The starting design was a nanobody that sat across a strand and a neighbouring helix of large ribosomal subunit protein uL18 from Candidatus Berkelbacteria. All structures and changes in binding described here were predicted, and none was measured.

The target sequence, possibly a single domain of the protein: MYQVPNRTTKRLARVRRIRAKLQGTAMRPRLSVHRSLTTLSAQLINDELGQTILAADSRGLTGKPVEKATLLGKKLADLAKTAGVAQIVFDRRGYKYHGQISSLATALRANGLEF

The starting nanobody: QVQLVESGGGLVQAGDSLRLSCAASGRTSRIVLMAWFRQAPGKEREFVAAIFLLTGKTYYADSVRGRFTISKDNAKNTVNLRMNSLKSEDTAIYYCAALENLLSDYLDEVENYDYWGQGTQVTVSS

Co-folded model of the target and the binder:
């Protein structure tokens, strides 16, 4: 007798599907953004394996914070293209979709990532 | 801790084909890219080909494009290099390499790779 799935509870399955919307996969990894006082950074994560695929930050980039975010977005998009990633889940980690975060997202899309 | 073991090297004649394999063992779940490099006597180690394990996207040095094919078998954590139309210039020790985090899009920089195999000799005679 094979194992009966524990996922027969409809409410629990719905909650898991909602959470999986933000969780990155091999085909659509999650770009997780972190903002400190001086640095904007992000990692592209395959949550299925707990694997960080690529990462970059704004250190060494010049300009105002939103200009650095735009440059970072291009840098991340270039690394993603090199790795063969075209689609991501954008995880702003509770930061408002404004300023640096908005500029980063715009730059990622402008440089070819879908989300 | 990852160990890479190459196999399949040998002596062949120009125009022949050869298939190299690289088996990865240990904590392989973090590997994102596997690559082949080669080193001819008296020369620096040079990039040959790479494959991203997640996407299957491949890259080749210009000198081997169209003749060599890199492929992966994720179930066995194995990467293969099929080498067709071999030339004497292809004579070298072939090394398997792997990296865990892509921090640079310069795939041909040896310092970007975290793990290396011991190498397998390929000799192409005329």
């Amino acid at each position: 007798m094979y194992q009966v799935p524990n996922r027969t509870t409809k409410r629990l399955a719905r909650v898991r599907r909602i959470r999986a919307k933000l969780q990155g996969t091999a085909m659509r990894p999650r770009l997780s953004v972190h903002r400190s006082l001086t640095t904007l950074s992000a990692q592209l994560i395959n949550d299925e394996l707990g694997q960080t695929i690529l990462a970059a930050d704004s250190r060494g980039l010049t300009g105002k914070p939103v200009e650095k975010a735009t440059l970072l977005g291009k840098k991340l998009a270039d690394l993603a293209k090199t790795a063969g990633v075209a689609q991501i889940v954008f995880d702003r980690r509770g930061y408002k979709y404004h300023g640096q975060i908005s500029s980063l997202a715009t730059a990622l899309r402008a440089n070819g990532l879908e989300f | 801790q990852v160990q890479l073991v190459e196999s399949g090297g040998g002596l062949v004649q120009a125009g022949d084909s050869l298939r190299l394999s690289c088996a990865a063992s240990g904590r392989t779940s973090r590997i994102v890219l596997m690559a082949w490099f080669r080193q001819a006597p008296g020369k620096e180690r040079e990039f040959v080909a790479a494959i991203f394990l997640l996407t299957g996207k491949t890259y080749y040095a210009d000198s081997v494009r169209g003749r060599f094919t890199i492929s992966k078998d994720n179930a066995k954590n194995t990467v293969n290099l099929r080498m067709n139309s071999l030339k004497s210039e292809d004579t070298a020790i072939y090394y398997c390499a792997a990296l865990e985090n892509l921090l640079s899009d310069y795939l041909d920089e040896v310092e970007n790779y975290d793990y290396w195999g011991q190498g397998t000799q390929v000799t192409v005679s005329s």

Residues are numbered sequentially along each chain, not by an antibody scheme. In CDR1, Ser29 and Ile31 made backbone hydrogen bonds to target Gln51, with Val32 resting alongside. CDR2 covered the end of the helix and the loop beyond, target Lys81 to Gly84, through Phe52, Thr55, Lys57 and Tyr59, while its Leu54 reached target Ala26 and Ile53. In CDR3, Leu102 bridged strand and helix, and Asp105 and Leu107 lay against target Thr82.

The first variant carried Val32→Glu, replacing the CDR1 side chain beside target Gln51. When this swap was applied, predicted binding went down, and the start remained the working design. The variant could not be placed reliably, but a longer, charged side chain may have been costly to bury there.

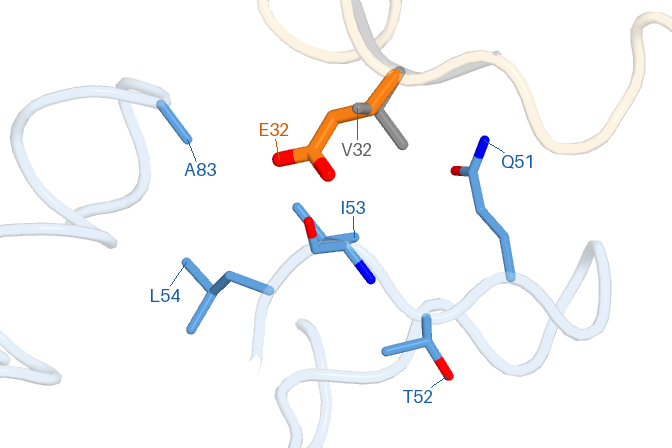
Val32→Glu laid onto the earlier pose, with the old side chain gray, the new one orange and target Gln51, Thr52, Ile53, Leu54 and Ala83 blue. Each close-up shows one of several predicted models, with close polar atoms joined by dashes; the text goes by what most predictions agree on, which may be fewer bonds.

Ser29→Asp, Val32→Ile and Leu103→Ile came together. The first two positions met target Gln51, while Leu103 in CDR3 grazed target Ala55 and Leu79. The combination appeared detrimental to predicted binding and was dropped. Its pose was uncertain, and no single swap could be blamed.

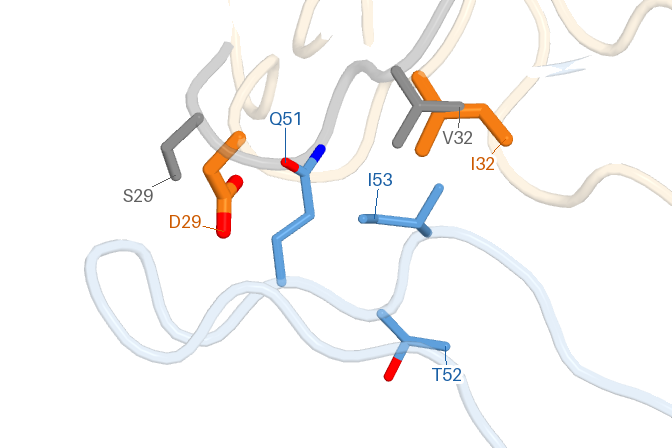
Val32→Ile and Ser29→Asp beside target Gln51, Thr52 and Ile53.

Leu107→Phe enlarged a CDR3 side chain that leaned on target Thr82. The takeaway was that modelled binding deteriorated, so leucine stayed. No dependable pose emerged; perhaps a rigid ring fitted the helix surface less readily than leucine did.

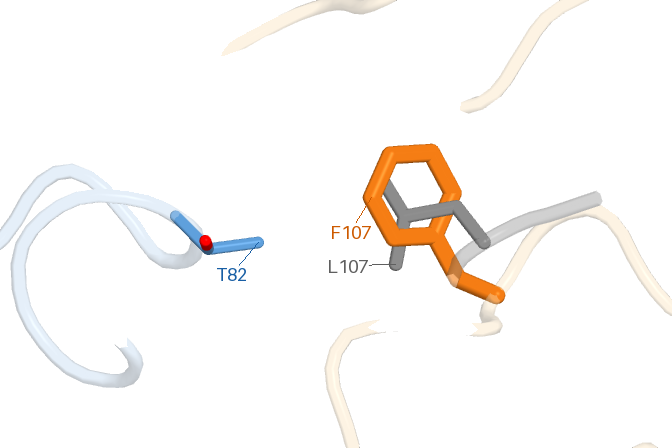
Leu107→Phe next to target Thr82.

Leu102→Gln altered the residue whose backbone paired with that of target Ile53 and whose side chain touched target Leu79 and Thr82. Against the target, it made for a worse predicted binder and was set aside. The new contacts could not be established, but a polar amide was probably a poor substitute for hydrocarbon next to Leu79.

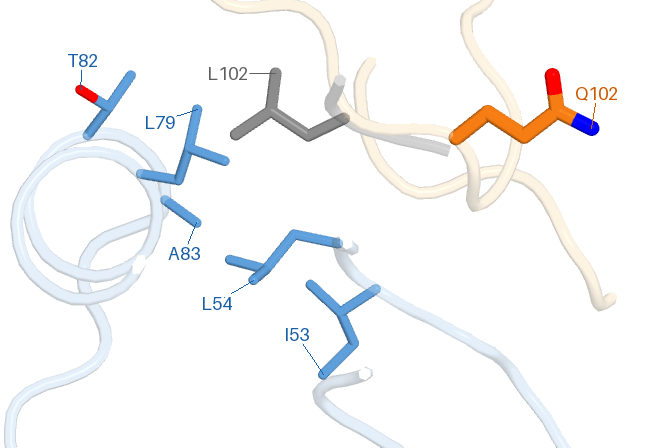
Leu102→Gln laid onto the earlier pose, among target Ile53, Leu54, Leu79, Thr82 and Ala83.

Asn101→Ser shortened a CDR3 residue that only brushed target Thr52 and Ile53. With this swap applied, predicted binding went up sharply, and the variant became the working design. Serine settled against Thr52 and hydrogen-bonded to its backbone. The shorter side chain seemed to fit close to the strand where asparagine could not.

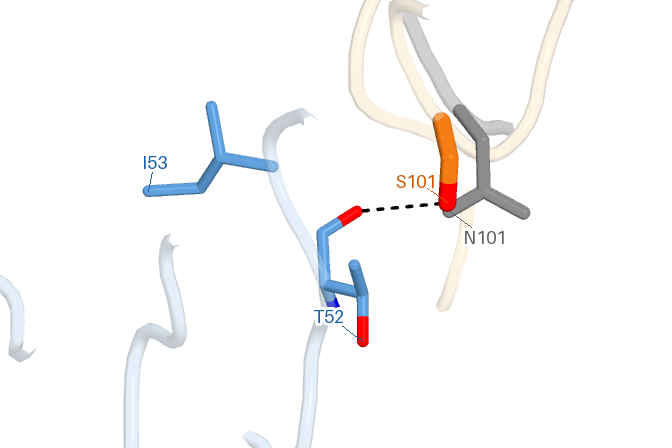
Asn101→Ser beside target Thr52 and Ile53.

Phe52→His changed the CDR2 ring that lay over target Thr82 and Ala83. It appeared highly detrimental to computed binding, and phenylalanine was retained. The variant had no trustworthy placement, though a more polar ring would plausibly suit the methyl groups of those residues less well.

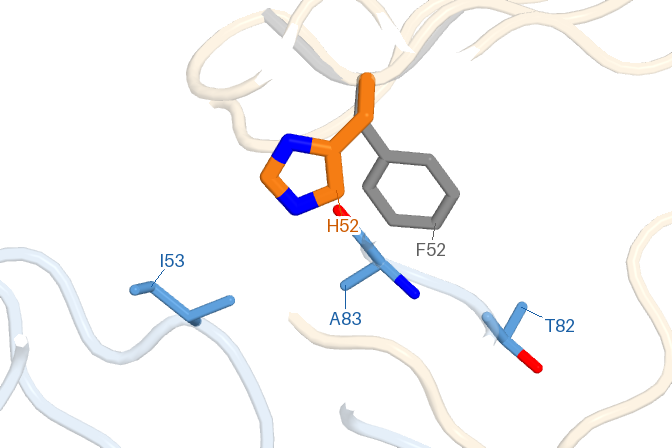
Phe52→His laid onto the earlier pose, near target Ile53, Thr82 and Ala83.

Ser29→Phe and Ile31→Leu, at the positions whose backbones bonded to target Gln51, were combined with Ser101→Ile, which removed the hydroxyl beside target Thr52. The upshot was that predicted binding deteriorated, and none was kept. The CDR1 bonds survived, as main-chain bonds can, while Ile101 touched target Thr52 and Leu54 without serine's hydrogen bond. Isoleucine may have been too bulky, but the CDR1 swaps could equally have been responsible.

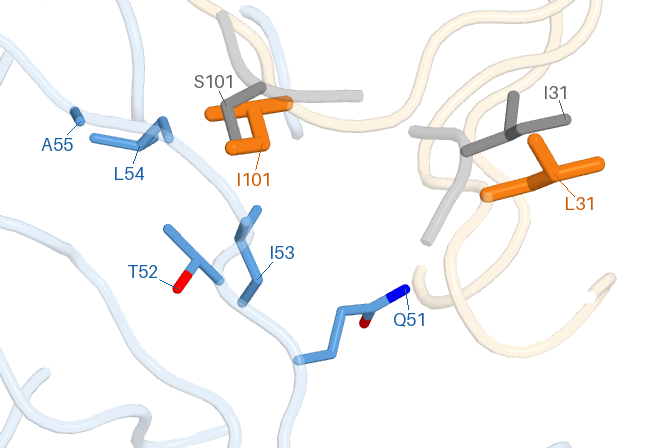
Ser101→Ile and Ile31→Leu along target Gln51 to Ala55.

Phe52→Tyr, Leu54→Phe and Tyr59→His all fell in CDR2. Phe52 had covered target Thr82 and Ala83, binder Leu54 had touched target Ile53, and Tyr59 had rested on Thr82 and bonded to its backbone. Together the swaps made for a far worse binder in the prediction and were discarded. Without a reliable pose, the contacts offered no explanation.

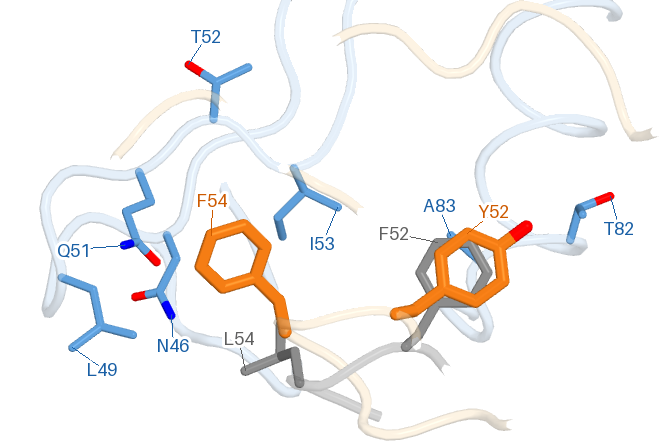
Phe52→Tyr and Leu54→Phe with target Asn46, Leu49, Gln51 to Ile53, Thr82 and Ala83.

Arg30→Ser removed a positive charge from a CDR1 position that scarcely reached target Gln51. When it was applied, predicted binding stayed about flat, and the working design kept arginine. Serine was just as peripheral, suggesting that this side chain contributed little. Elsewhere in the model, binder Asp105 now lay near the like charge of target Asp78.

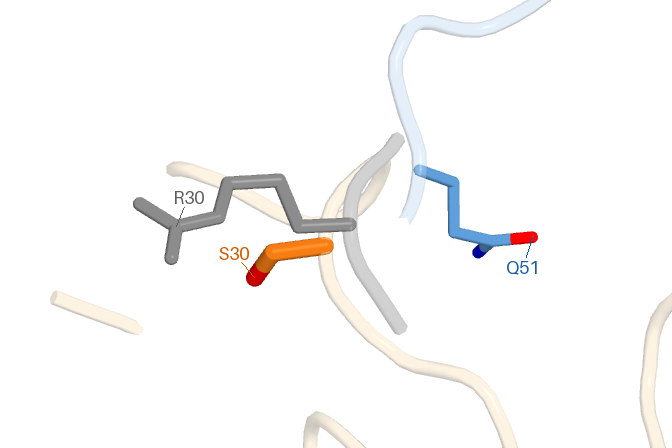
Arg30→Ser near target Gln51.

Arg30→Asn, Tyr59→Leu and Leu102→Val changed one residue in each binding loop. Arg30 had skimmed target Gln51, and Tyr59 had lain on target Thr82 with a bond to its backbone. In the working design, Leu102 paired its backbone with target Ile53 and Ala55 and nestled among target Leu54, Leu79 and Thr82. The set appeared severely detrimental to predicted binding and was not adopted. Its placement was unreliable, so the cause remained open, though losing the tyrosine hydroxyl or shortening the bridging leucine seemed likelier than the change at the outlying position 30.

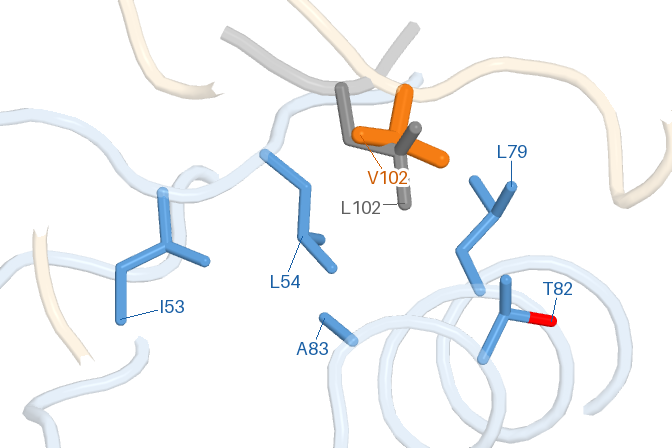
Leu102→Val among target Ile53, Leu54, Leu79, Thr82 and Ala83.

Asp105→Thr replaced the CDR3 aspartate that sat against target Thr82. The takeaway was that predicted binding improved, and the swap was carried forward. Threonine lay instead against target Asp78 and Leu79. A neutral side chain probably avoided repulsion from Asp78 while offering a methyl group to the neighbouring leucine.

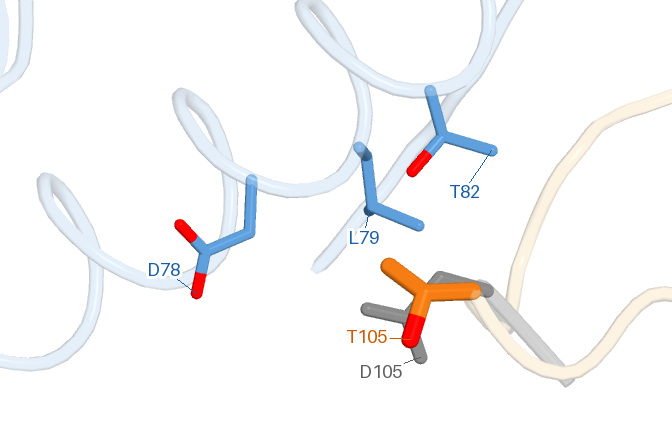
Asp105→Thr beside target Asp78, Leu79 and Thr82.

Leu99→Ile, Ser101→Val and Leu103→Tyr were all in CDR3. Leu99 had made no lasting contact, Ser101 had bonded to the backbone of target Thr52, and Leu103 had rested on target Ala55. Against the target, they made for a better predicted binder, and all three entered the working design. Ile99 stayed off the interface and Tyr103 still met Ala55, while Val101 exchanged the hydrogen bond for contact with target Thr52 and Leu54. A compact nonpolar side chain may have more than repaid the lost bond, although the gain could not be assigned to any one swap.

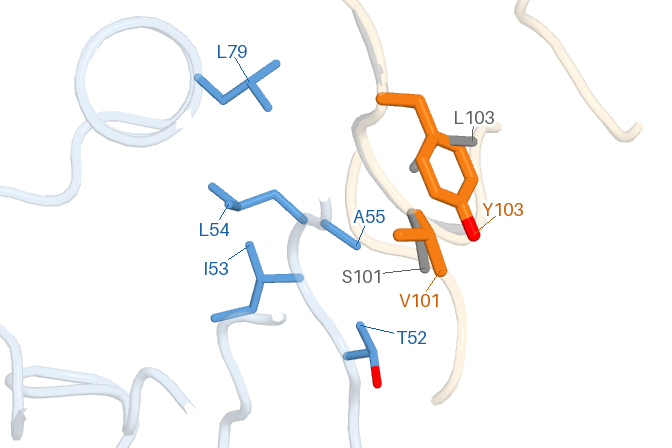
Ser101→Val and Leu103→Tyr with target Thr52 to Ala55 and Leu79.

Val32→Thr was joined by Leu54→Phe and Tyr59→Pro. Val32 had touched target Gln51 and Ile53, binder Leu54 had met target Ala26 and Ile53, and Tyr59 had held target Thr82. With these swaps applied, computed binding stayed roughly level, and the working design was left alone. Thr32 hydrogen-bonded to Gln51 and the backbone of Ile53, and Phe54 spread over target Thr25, Ala26, Pro29, Asn46, Ile53 and Val85. Pro59 made no steady contact, but binder Lys57 took over the bond to the Thr82 backbone, while binder Ser29 lost its bond to Gln51. Gains and losses may have cancelled.

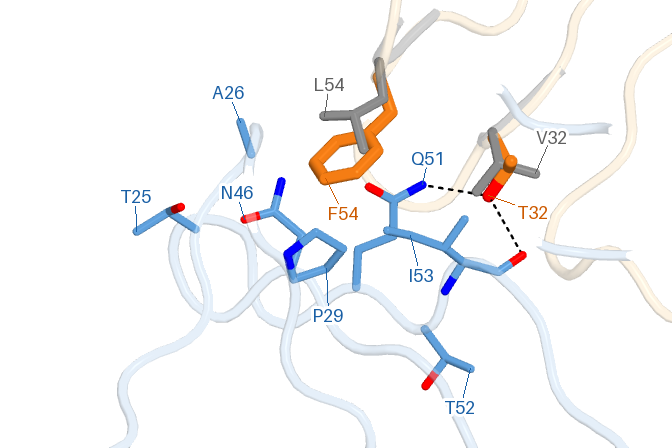
Leu54→Phe and Val32→Thr with target Thr25, Ala26, Pro29, Asn46 and Gln51 to Ile53.

Val101→Thr, Tyr103→Arg and Tyr106→Asp made CDR3 more polar. Val101 had lain against target Thr52 and Leu54, Tyr103 had covered target Ala55, and Tyr106 had no regular partner on the target. The combination appeared inconsequential for predicted binding and was not kept. Thr101 preserved valine's contacts and added a bond to the Thr52 backbone, Arg103 only grazed target Ala55 and Leu79, and Asp106 remained uninvolved. Neither tyrosine seemed essential, unless the new bond masked a loss.

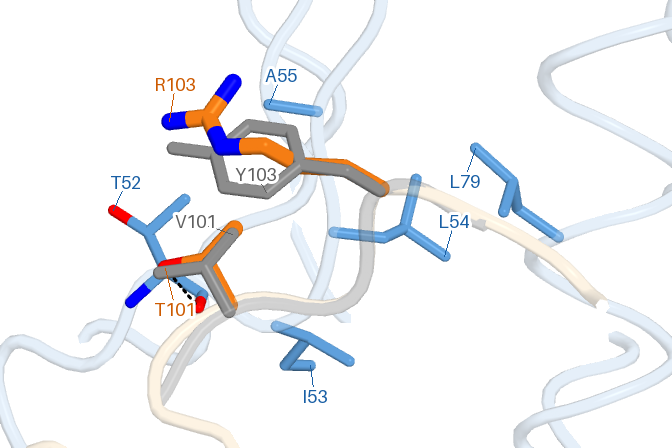
Val101→Thr and Tyr103→Arg near target Thr52 to Ala55 and Leu79.

Val101→Thr was then tried alone, turning a methyl group into a hydroxyl beside target Thr52 and Leu54. The result was that modelled binding held about steady, so valine stayed. Threonine again touched both residues and bonded to the Thr52 backbone. A hydroxyl must give up water to form such a bond, which may explain the lack of net gain. The short, branched shape common to both residues seemed to matter more.

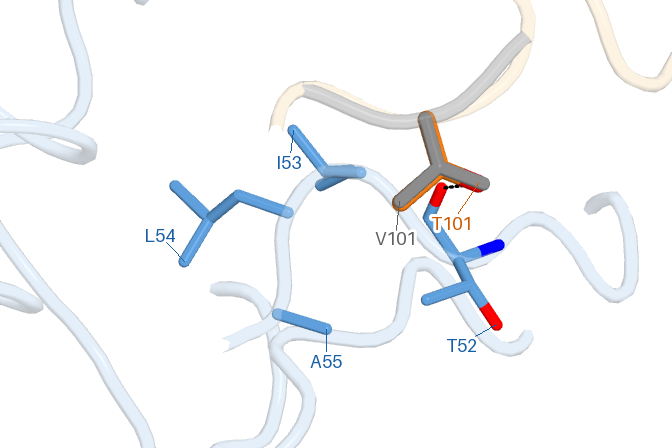
Val101→Thr along target Thr52, Ile53, Leu54 and Ala55.

Phe52→Tyr, now on its own, added a hydroxyl to the CDR2 ring over target Thr82 and Ala83. Against the target, it made for a far worse predicted binder and was rejected. The ring kept both contacts, and binder Lys57 slipped off target Gly84, which hardly accounted for so large a drop. Taken with the histidine variant, the result suggested a site that tolerated polar atoms poorly. This swap may also have been enough to sink the earlier CDR2 combination.

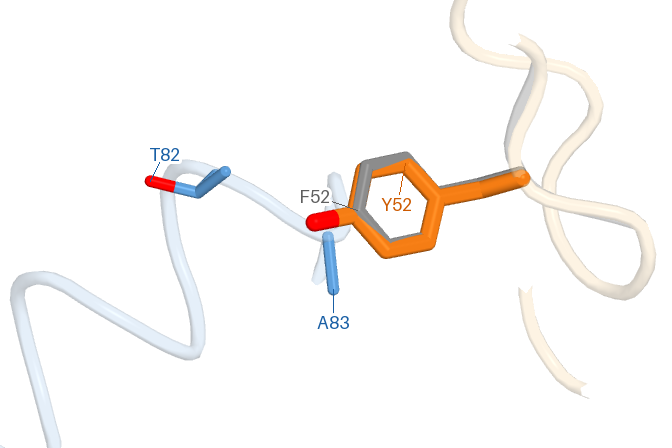
Phe52→Tyr over target Thr82 and Ala83.

Thr55→Gln lengthened a CDR2 residue that bonded to the backbone of target Ala83 and lay against target Gly84. When it was applied, predicted binding stayed essentially flat, and threonine was retained. Glutamine still touched Gly84 but bonded to the backbone of target Ala26 instead. One hydrogen bond had apparently replaced another of similar worth.

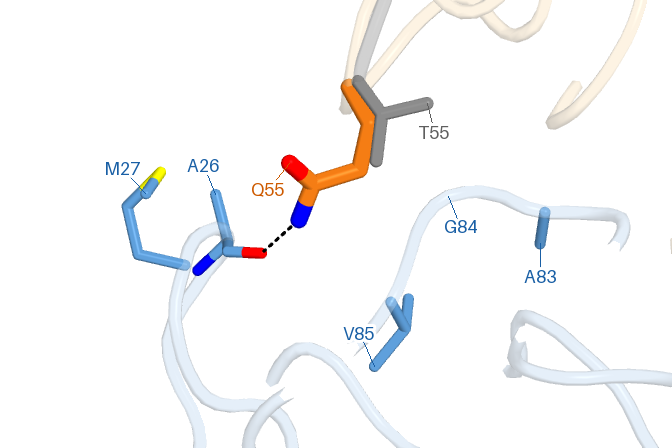
Thr55→Gln among target Ala26, Met27, Ala83, Gly84 and Val85.

Val101→Asn put the starting residue back at the position that met target Thr52 and Leu54. It appeared strongly detrimental to predicted binding, and valine remained. Asparagine only brushed Thr52. Binder Leu102 lost its backbone bonds to target Ile53 and Ala55, and Ser29 lost its bond to target Gln51, although binder Leu54 gained a contact with target Asn46. The amide probably fitted badly enough to push the adjoining main chain away from the strand.

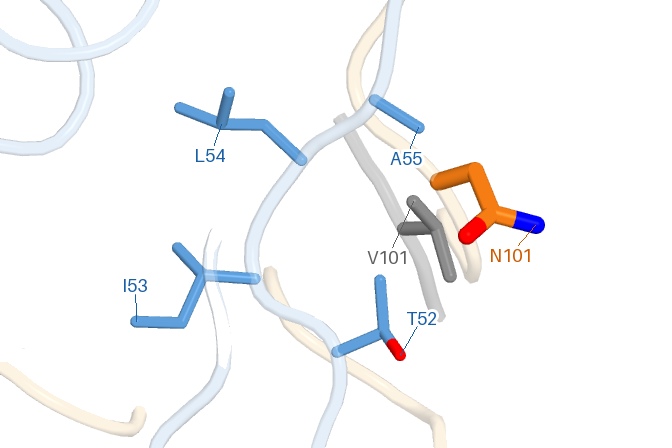
Val101→Asn beside target Thr52, Ile53, Leu54 and Ala55.

The best design overall was therefore the working design carrying Leu99→Ile, Asn101→Val (by way of serine), Leu103→Tyr and Asp105→Thr. It was predicted to bind far better than the start, and its interface was modelled with confidence.

Its sequence: QVQLVESGGGLVQAGDSLRLSCAASGRTSRIVLMAWFRQAPGKEREFVAAIFLLTGKTYYADSVRGRFTISKDNAKNTVNLRMNSLKSEDTAIYYCAAIEVLYSTYLDEVENYDYWGQGTQVTVSS

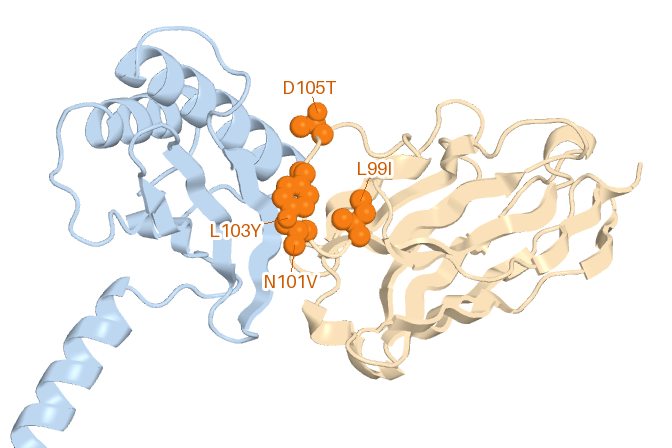
The whole final complex, with the target pale blue, the binder pale orange and the side chains that differ from the start as orange spheres.

The predictions favoured a binder that paired its main chain with the target strand from Gln51 to Ala55 and laid nonpolar side chains on the helix around Leu79, Thr82 and Ala83. Binder Leu102 did both, and every variant that replaced it fared worse. Beside it, position 101 called for a short side chain: serine, valine and threonine all served, asparagine was strongly disfavoured, and isoleucine appeared only in a losing combination. On the helix, the models preferred phenylalanine at binder position 52, leucine over phenylalanine at 107, and neutral threonine over aspartate at 105, near target Asp78.

Hydrogen bonds from CDR1 to target Gln51 and from CDR2 to the backbone at the end of the helix surrounded this core. Binder positions 30 and 55 each accepted a swap, as did 54, 59, 103 and 106 in certain combinations, but extra contacts did not reliably raise predicted binding. What the predictions argued against was a polar ring at binder position 52, an amide at 101 or 102, and a negative charge at 32 or 105.